Mutating a minibinder against a CENP-V/GFA domain-containing protein

The target is a CENP-V/GFA domain-containing protein, with the sequence: MSERNLPMQGGCRCGQVRLKVSAPPLLTMACHCTGCQKMTASAYSLSAAIPSEGFEVTKGEPVIGGLHGVTKHYFCPHCMSWMFTRPEGMDWFVNLRVTMLDDASWFTPFIETWTSEKLAFAETGAMHSYAALPEMQAYEGLVKEYMGRE

The minibinder starts as: GGDDDDDEEEKQMMMMMMFLAAAMLRRLKKKLKKNPNDKKIKKQIRRIKAQMKALMKKADDNMQKMFEAMLDA

Nothing here was measured; every structure and every effect on binding is a model's prediction.

F19D+I48V+A73M appears to impair binding severely relative to the parent sequence, meaning the best design so far. The variant cannot be placed reliably on the target. In the parent, F19 of the binder's first helix lies among target L27, Y139, L142 and V143, while I48 of its second helix meets target W92. Burying aspartate in that greasy pocket is the likeliest problem, though the mutations are not tested separately.

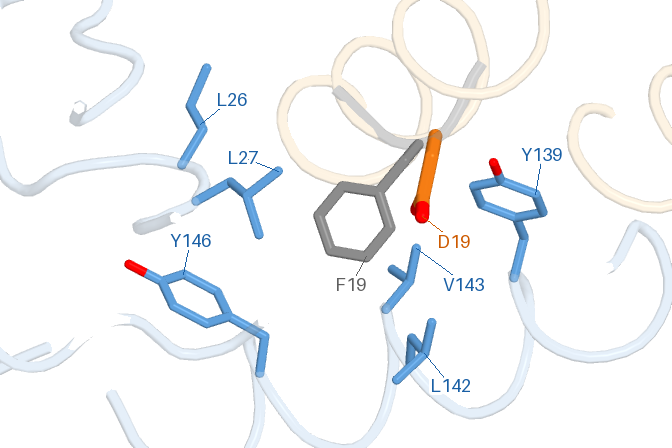
F19D laid onto the parent's pose near target L27, Y139, L142 and V143, with the old side chain gray, the new one orange and target residues blue. Only one of the repeated predictions is pictured each time, with dashes for its possible hydrogen bonds; some don't hold up in repeat predictions, and the text doesn't count them.

L20F+R27S+L55I is predicted to be harmful for binding, and its placement is also uncertain. In the parent, binder L20 nestles against target L27, A49, W92 and F93, and binder L55 covers target M90. Binder R27 hydrogen-bonds to the backbone of target P24 and P25 and forms a salt bridge with E150. Serine lacks both the reach and the charge for that job.

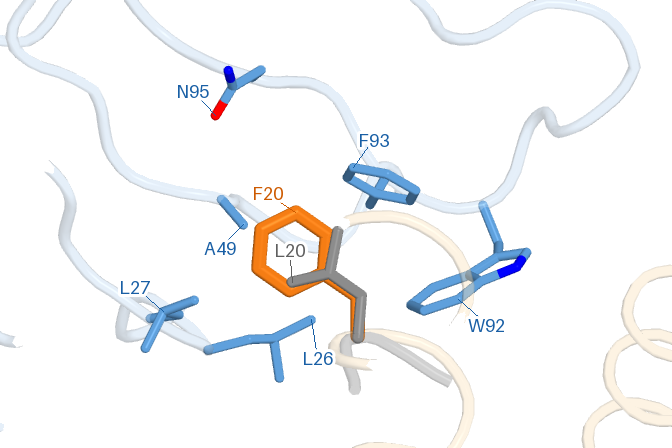
L20F with target L27, A49, W92 and F93.

Predicted affinity after L20F+A23F+K30Y stands below that of the parent sequence. Binder F20 reaches target L26 and M29 but leaves W92, F23 trades target L26 for V143, and Y30 finds no lasting partner. The binder shifts, and its R27 loses the hydrogen bond to target P24. The rings at 20 and 23 may be too bulky for the original fit.

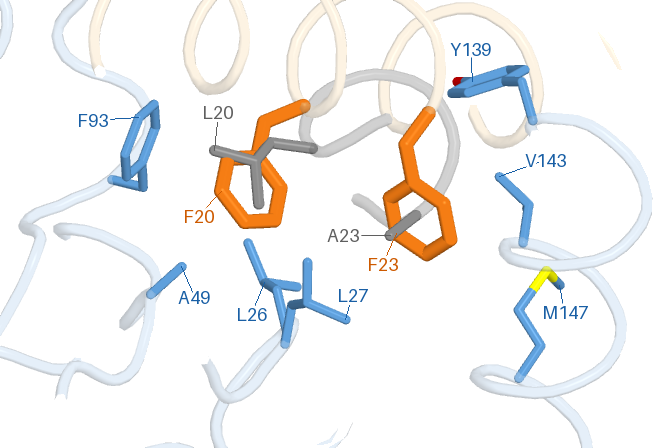
L20F and A23F with target L26, L27, A49, F93 and V143.

The R27D+I48F change hurts predicted binding badly and leaves no dependable model of the complex. Aspartate cannot donate the arginine's hydrogen bonds, and it brings negative charge toward target E150. Phenylalanine may also crowd target W92, so either mutation could contribute.

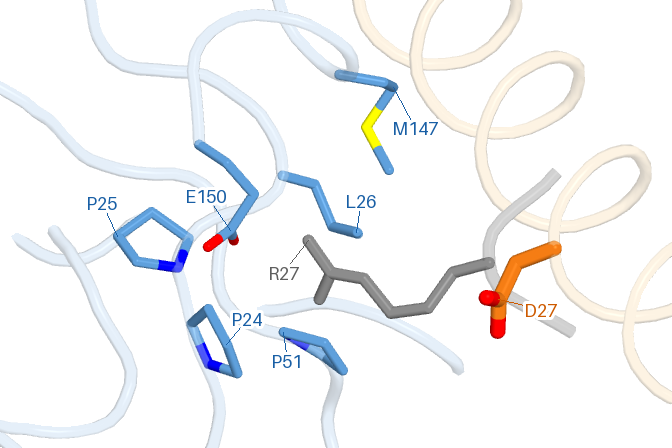
R27D with target P24, P25 and E150.

In the R27K+K31L variant, modelled recognition of the target is poorer. Binder K27 keeps the positive charge yet only grazes target M147, losing the bonds to P24, P25 and E150. Binder L31 gives up the salt bridge to target E53. The lost bonds at 27 suggest that arginine's branched, multi-donor tip matters beyond its charge.

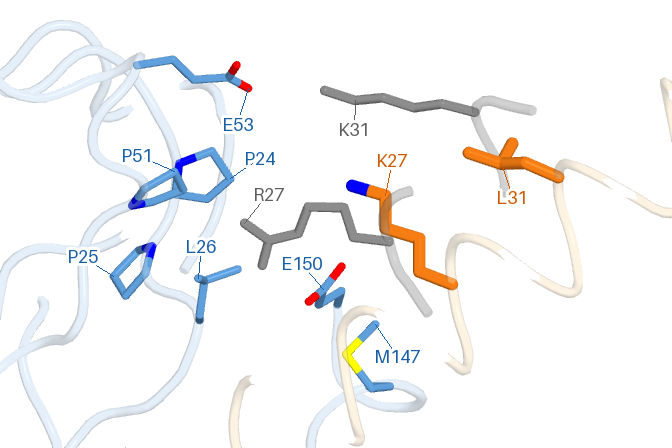
R27K and K31L with target P24, P25, E53 and E150.

The computed verdict on M66I+M70G is neutral for binding. In the binder's third helix, I66 takes over methionine's contact with target M136, while G70 retains only a trace of the contact with Y139. These positions seem forgiving, but the parent sequence is retained.

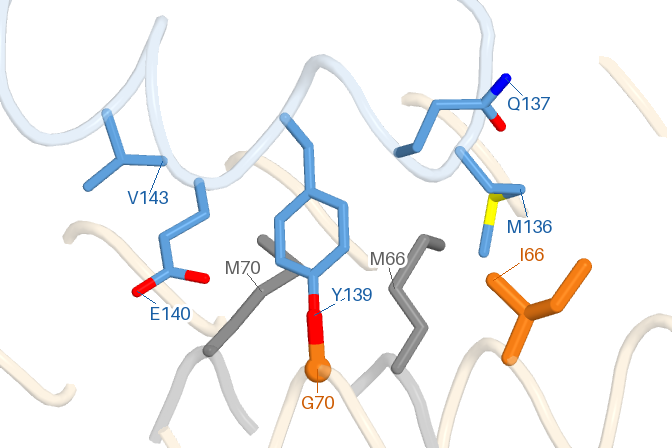
M66I and M70G with target M136 and Y139.

K31R+A73L appears to improve binding in the model, and becomes the parent sequence. Binder R31 preserves the salt bridge with target E53, and the terminal L73 makes no consistent contact. Elsewhere, binder L20 gains target L26 and binder R26 loses target V143. Arginine may pair better with the glutamate, but the contacts do not clearly explain the gain.

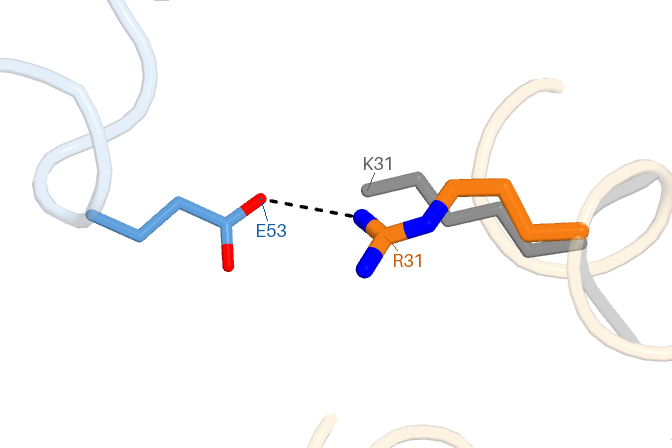
K31R with target E53.

For predicted binding, M24Y+I48L is inconsequential. Binder Y24 keeps methionine's contacts with target L26, P51 and W92 and adds a hydrogen bond to E53, while L48 still meets W92. However, binder A22 and A23 lose target V143 and L26, respectively. Gains and losses may cancel, and neither mutation is kept.

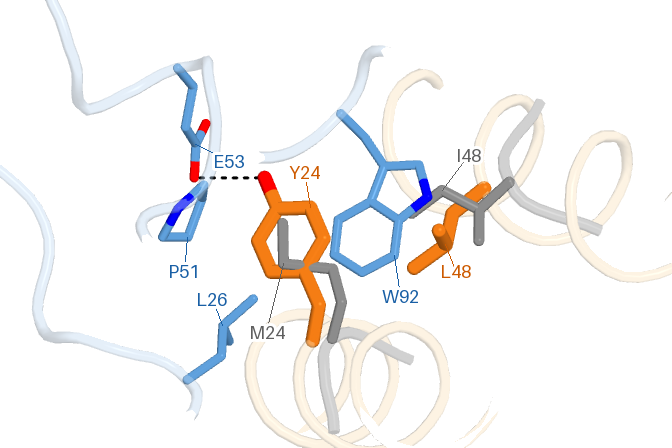
M24Y and I48L with target L26, P51, E53 and W92.

Computed affinity after A23V+M24Y+A69K stands above that of the parent sequence, and all three mutations carry forward. Binder V23 adds target Y146 to alanine's contacts with L26 and M147. Binder Y24 again hydrogen-bonds to target E53, and K69 forms a new salt bridge with target E140. Since tyrosine brought no net gain alongside I48L, the extra packing at 23 or the new charge pair may be what counts.

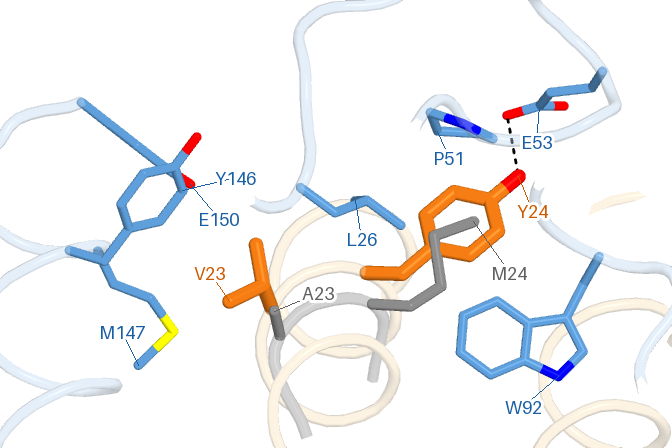
M24Y and A23V with target L26, E53, W92, Y146 and M147.

The F19L+R27M+L28K change hurts predicted binding greatly. Binder F19 now touches target L27, F110, Y139, L142, V143 and Y146, and leucine holds only L27 and Y139. Binder M27 rests against target L26 and M147 but makes none of arginine's polar bonds. A new salt bridge from binder K28 to target E53 evidently cannot make up for these losses.

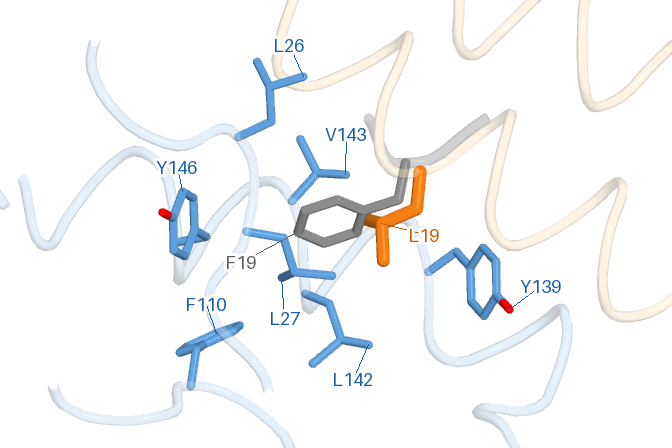
F19L with target L27, F110, Y139, L142, V143 and Y146.

In the Q12L+F19T+R31N variant, predicted recognition of the target is far poorer. Binder L12 keeps target L133 and adds E135 and a backbone hydrogen bond to Y139. But the small T19 reaches only target Y139 and V143, and N31 drops the salt bridge to target E53. Binder R27 is unchanged this time, which strengthens the inference that the pocket needs a large ring at 19.

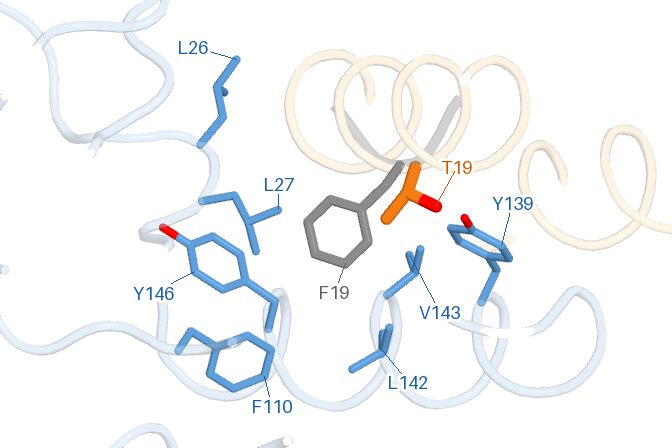
F19T with target L27, F110, Y139, L142, V143 and Y146.

The model judges E9W+R27F+L55V destabilizing for binding. Binder position 9 scarcely contacts the target as either residue, and V55 still covers target M90. The clearest loss is at binder 27, where phenylalanine leans on target M147 and abandons P24, P25 and E150. Hydrophobic bulk seems a poor substitute for those polar bonds.

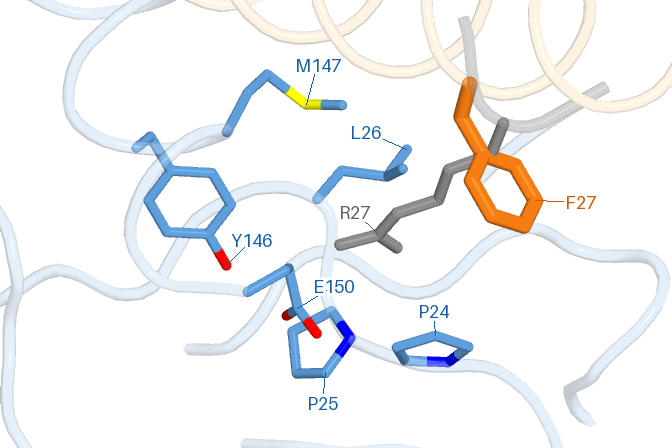
R27F with target P24, P25, M147 and E150.

L20E+R26Q+L28R appears to impair binding in the model. Binder E20 has the same target neighbours as leucine, L26, L27, A49, W92 and F93, but a charge probably pays dearly to shed water there. Binder Q26 keeps target M147. Binder R28 takes over the salt bridge with target E53 from R31, and the bridge between binder K69 and target E140 disappears.

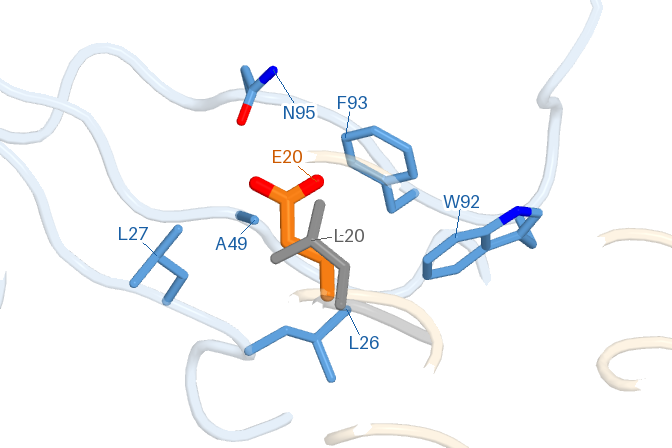
L20E with target L26, L27, A49, W92 and F93.

E9I+M15I+M17S is predicted to be of little consequence for binding, so the parent sequence stays. Binder I9 has no lasting partner, and I15 keeps target Y139 while losing M136. Binder S17 sits against target M90, which the methionine only brushed. These positions apparently lie on the tolerant rim of the interface.

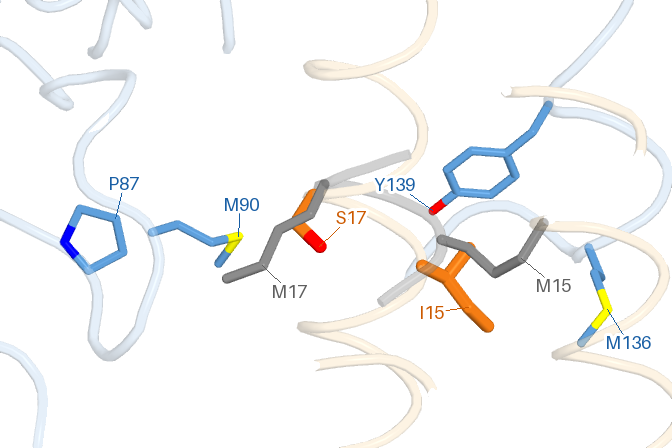
M15I and M17S with target P87, M90, M136 and Y139.

Modelled affinity after Q12R+V23L+Y24L stands level with that of the parent sequence, which is retained. Binder R12 gains a hydrogen bond to the backbone of target L133, and binder L23 holds target L26 and Y146 but loses M147. Binder L24 still covers target L26, P51 and W92 without bonding to E53. Tyrosine's hydrogen bond thus seems dispensable, unless the new bond at 12 offsets its loss.

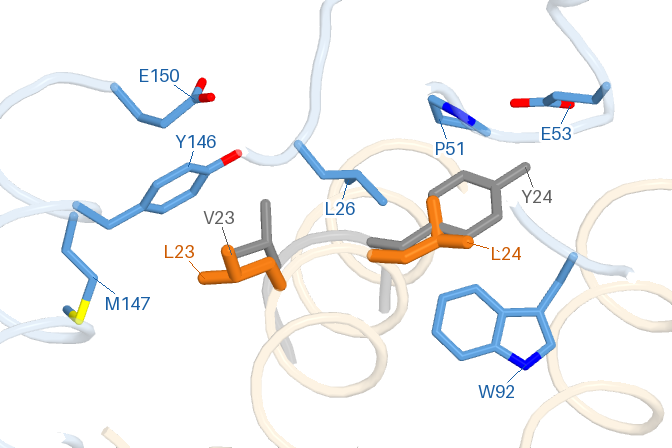
Y24L and V23L with target L26, P51, E53, W92, Y146 and M147.

The L20I+N35D+Q44L change helps predicted binding and is carried forward. Binder I20 occupies leucine's site among target L26, L27, A49, W92 and F93. Binder D35 sits in a loop without steady contacts, and L44 only skims target E53 and W92. Nearby, binder M17, M18 and R26 gain target P87, Y139 and V143, respectively. Isoleucine may seat the helix better, but no variant isolates its effect.

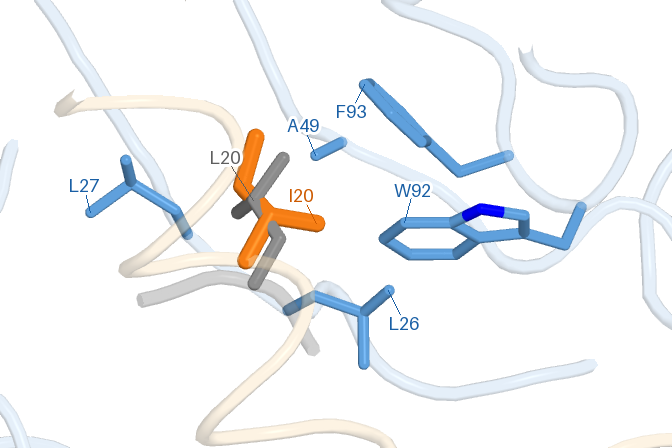
L20I with target L26, L27, A49, W92 and F93.

The best design overall carries L20I+A23V+M24Y+K31R+N35D+Q44L+A69K+A73L. It is predicted to bind far better than the start, with a confidently modelled interface.

Its sequence is: GGDDDDDEEEKQMMMMMMFIAAVYLRRLKKRLKKDPNDKKIKKLIRRIKAQMKALMKKADDNMQKMFEKMLDL

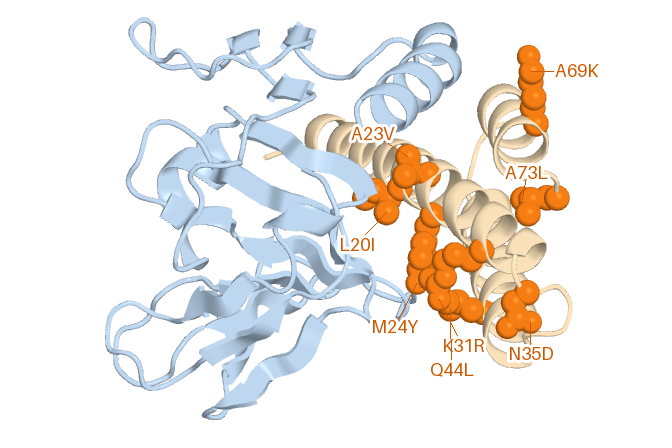
The final complex, with the target pale blue, the binder pale orange and side chains that differ from the start shown as orange spheres.

The predictions favor a binder whose first helix combines a hydrophobic core with charged anchors, although every variant changes several residues, so each preference is an inference. Binder position 19 wants phenylalanine in the pocket around target F110, Y139, L142, V143 and Y146. Position 20 suits isoleucine or leucine against target A49, W92 and F93. Valine or leucine at 23 covers target L26 and Y146, and tyrosine, methionine or leucine at 24 covers target P51 and W92.

Beside this core, the predictions favor arginine at binder 27 for the backbone of target P24 and P25 and for E150, and a positive residue, preferably arginine, at 31 for target E53. Lysine at 69 may help by pairing with target E140. The second helix supports the interface with aliphatic residues at 48 and 55 against target W92 and M90, and with R47 opposite target D91. Binder positions 9, 15, 17, 66 and 70 look more permissive. The changes to avoid are a smaller side chain at 19, an acid at 19 or 20, phenylalanine at 20, a neutral residue at 31, and any of the tested replacements for R27, even lysine.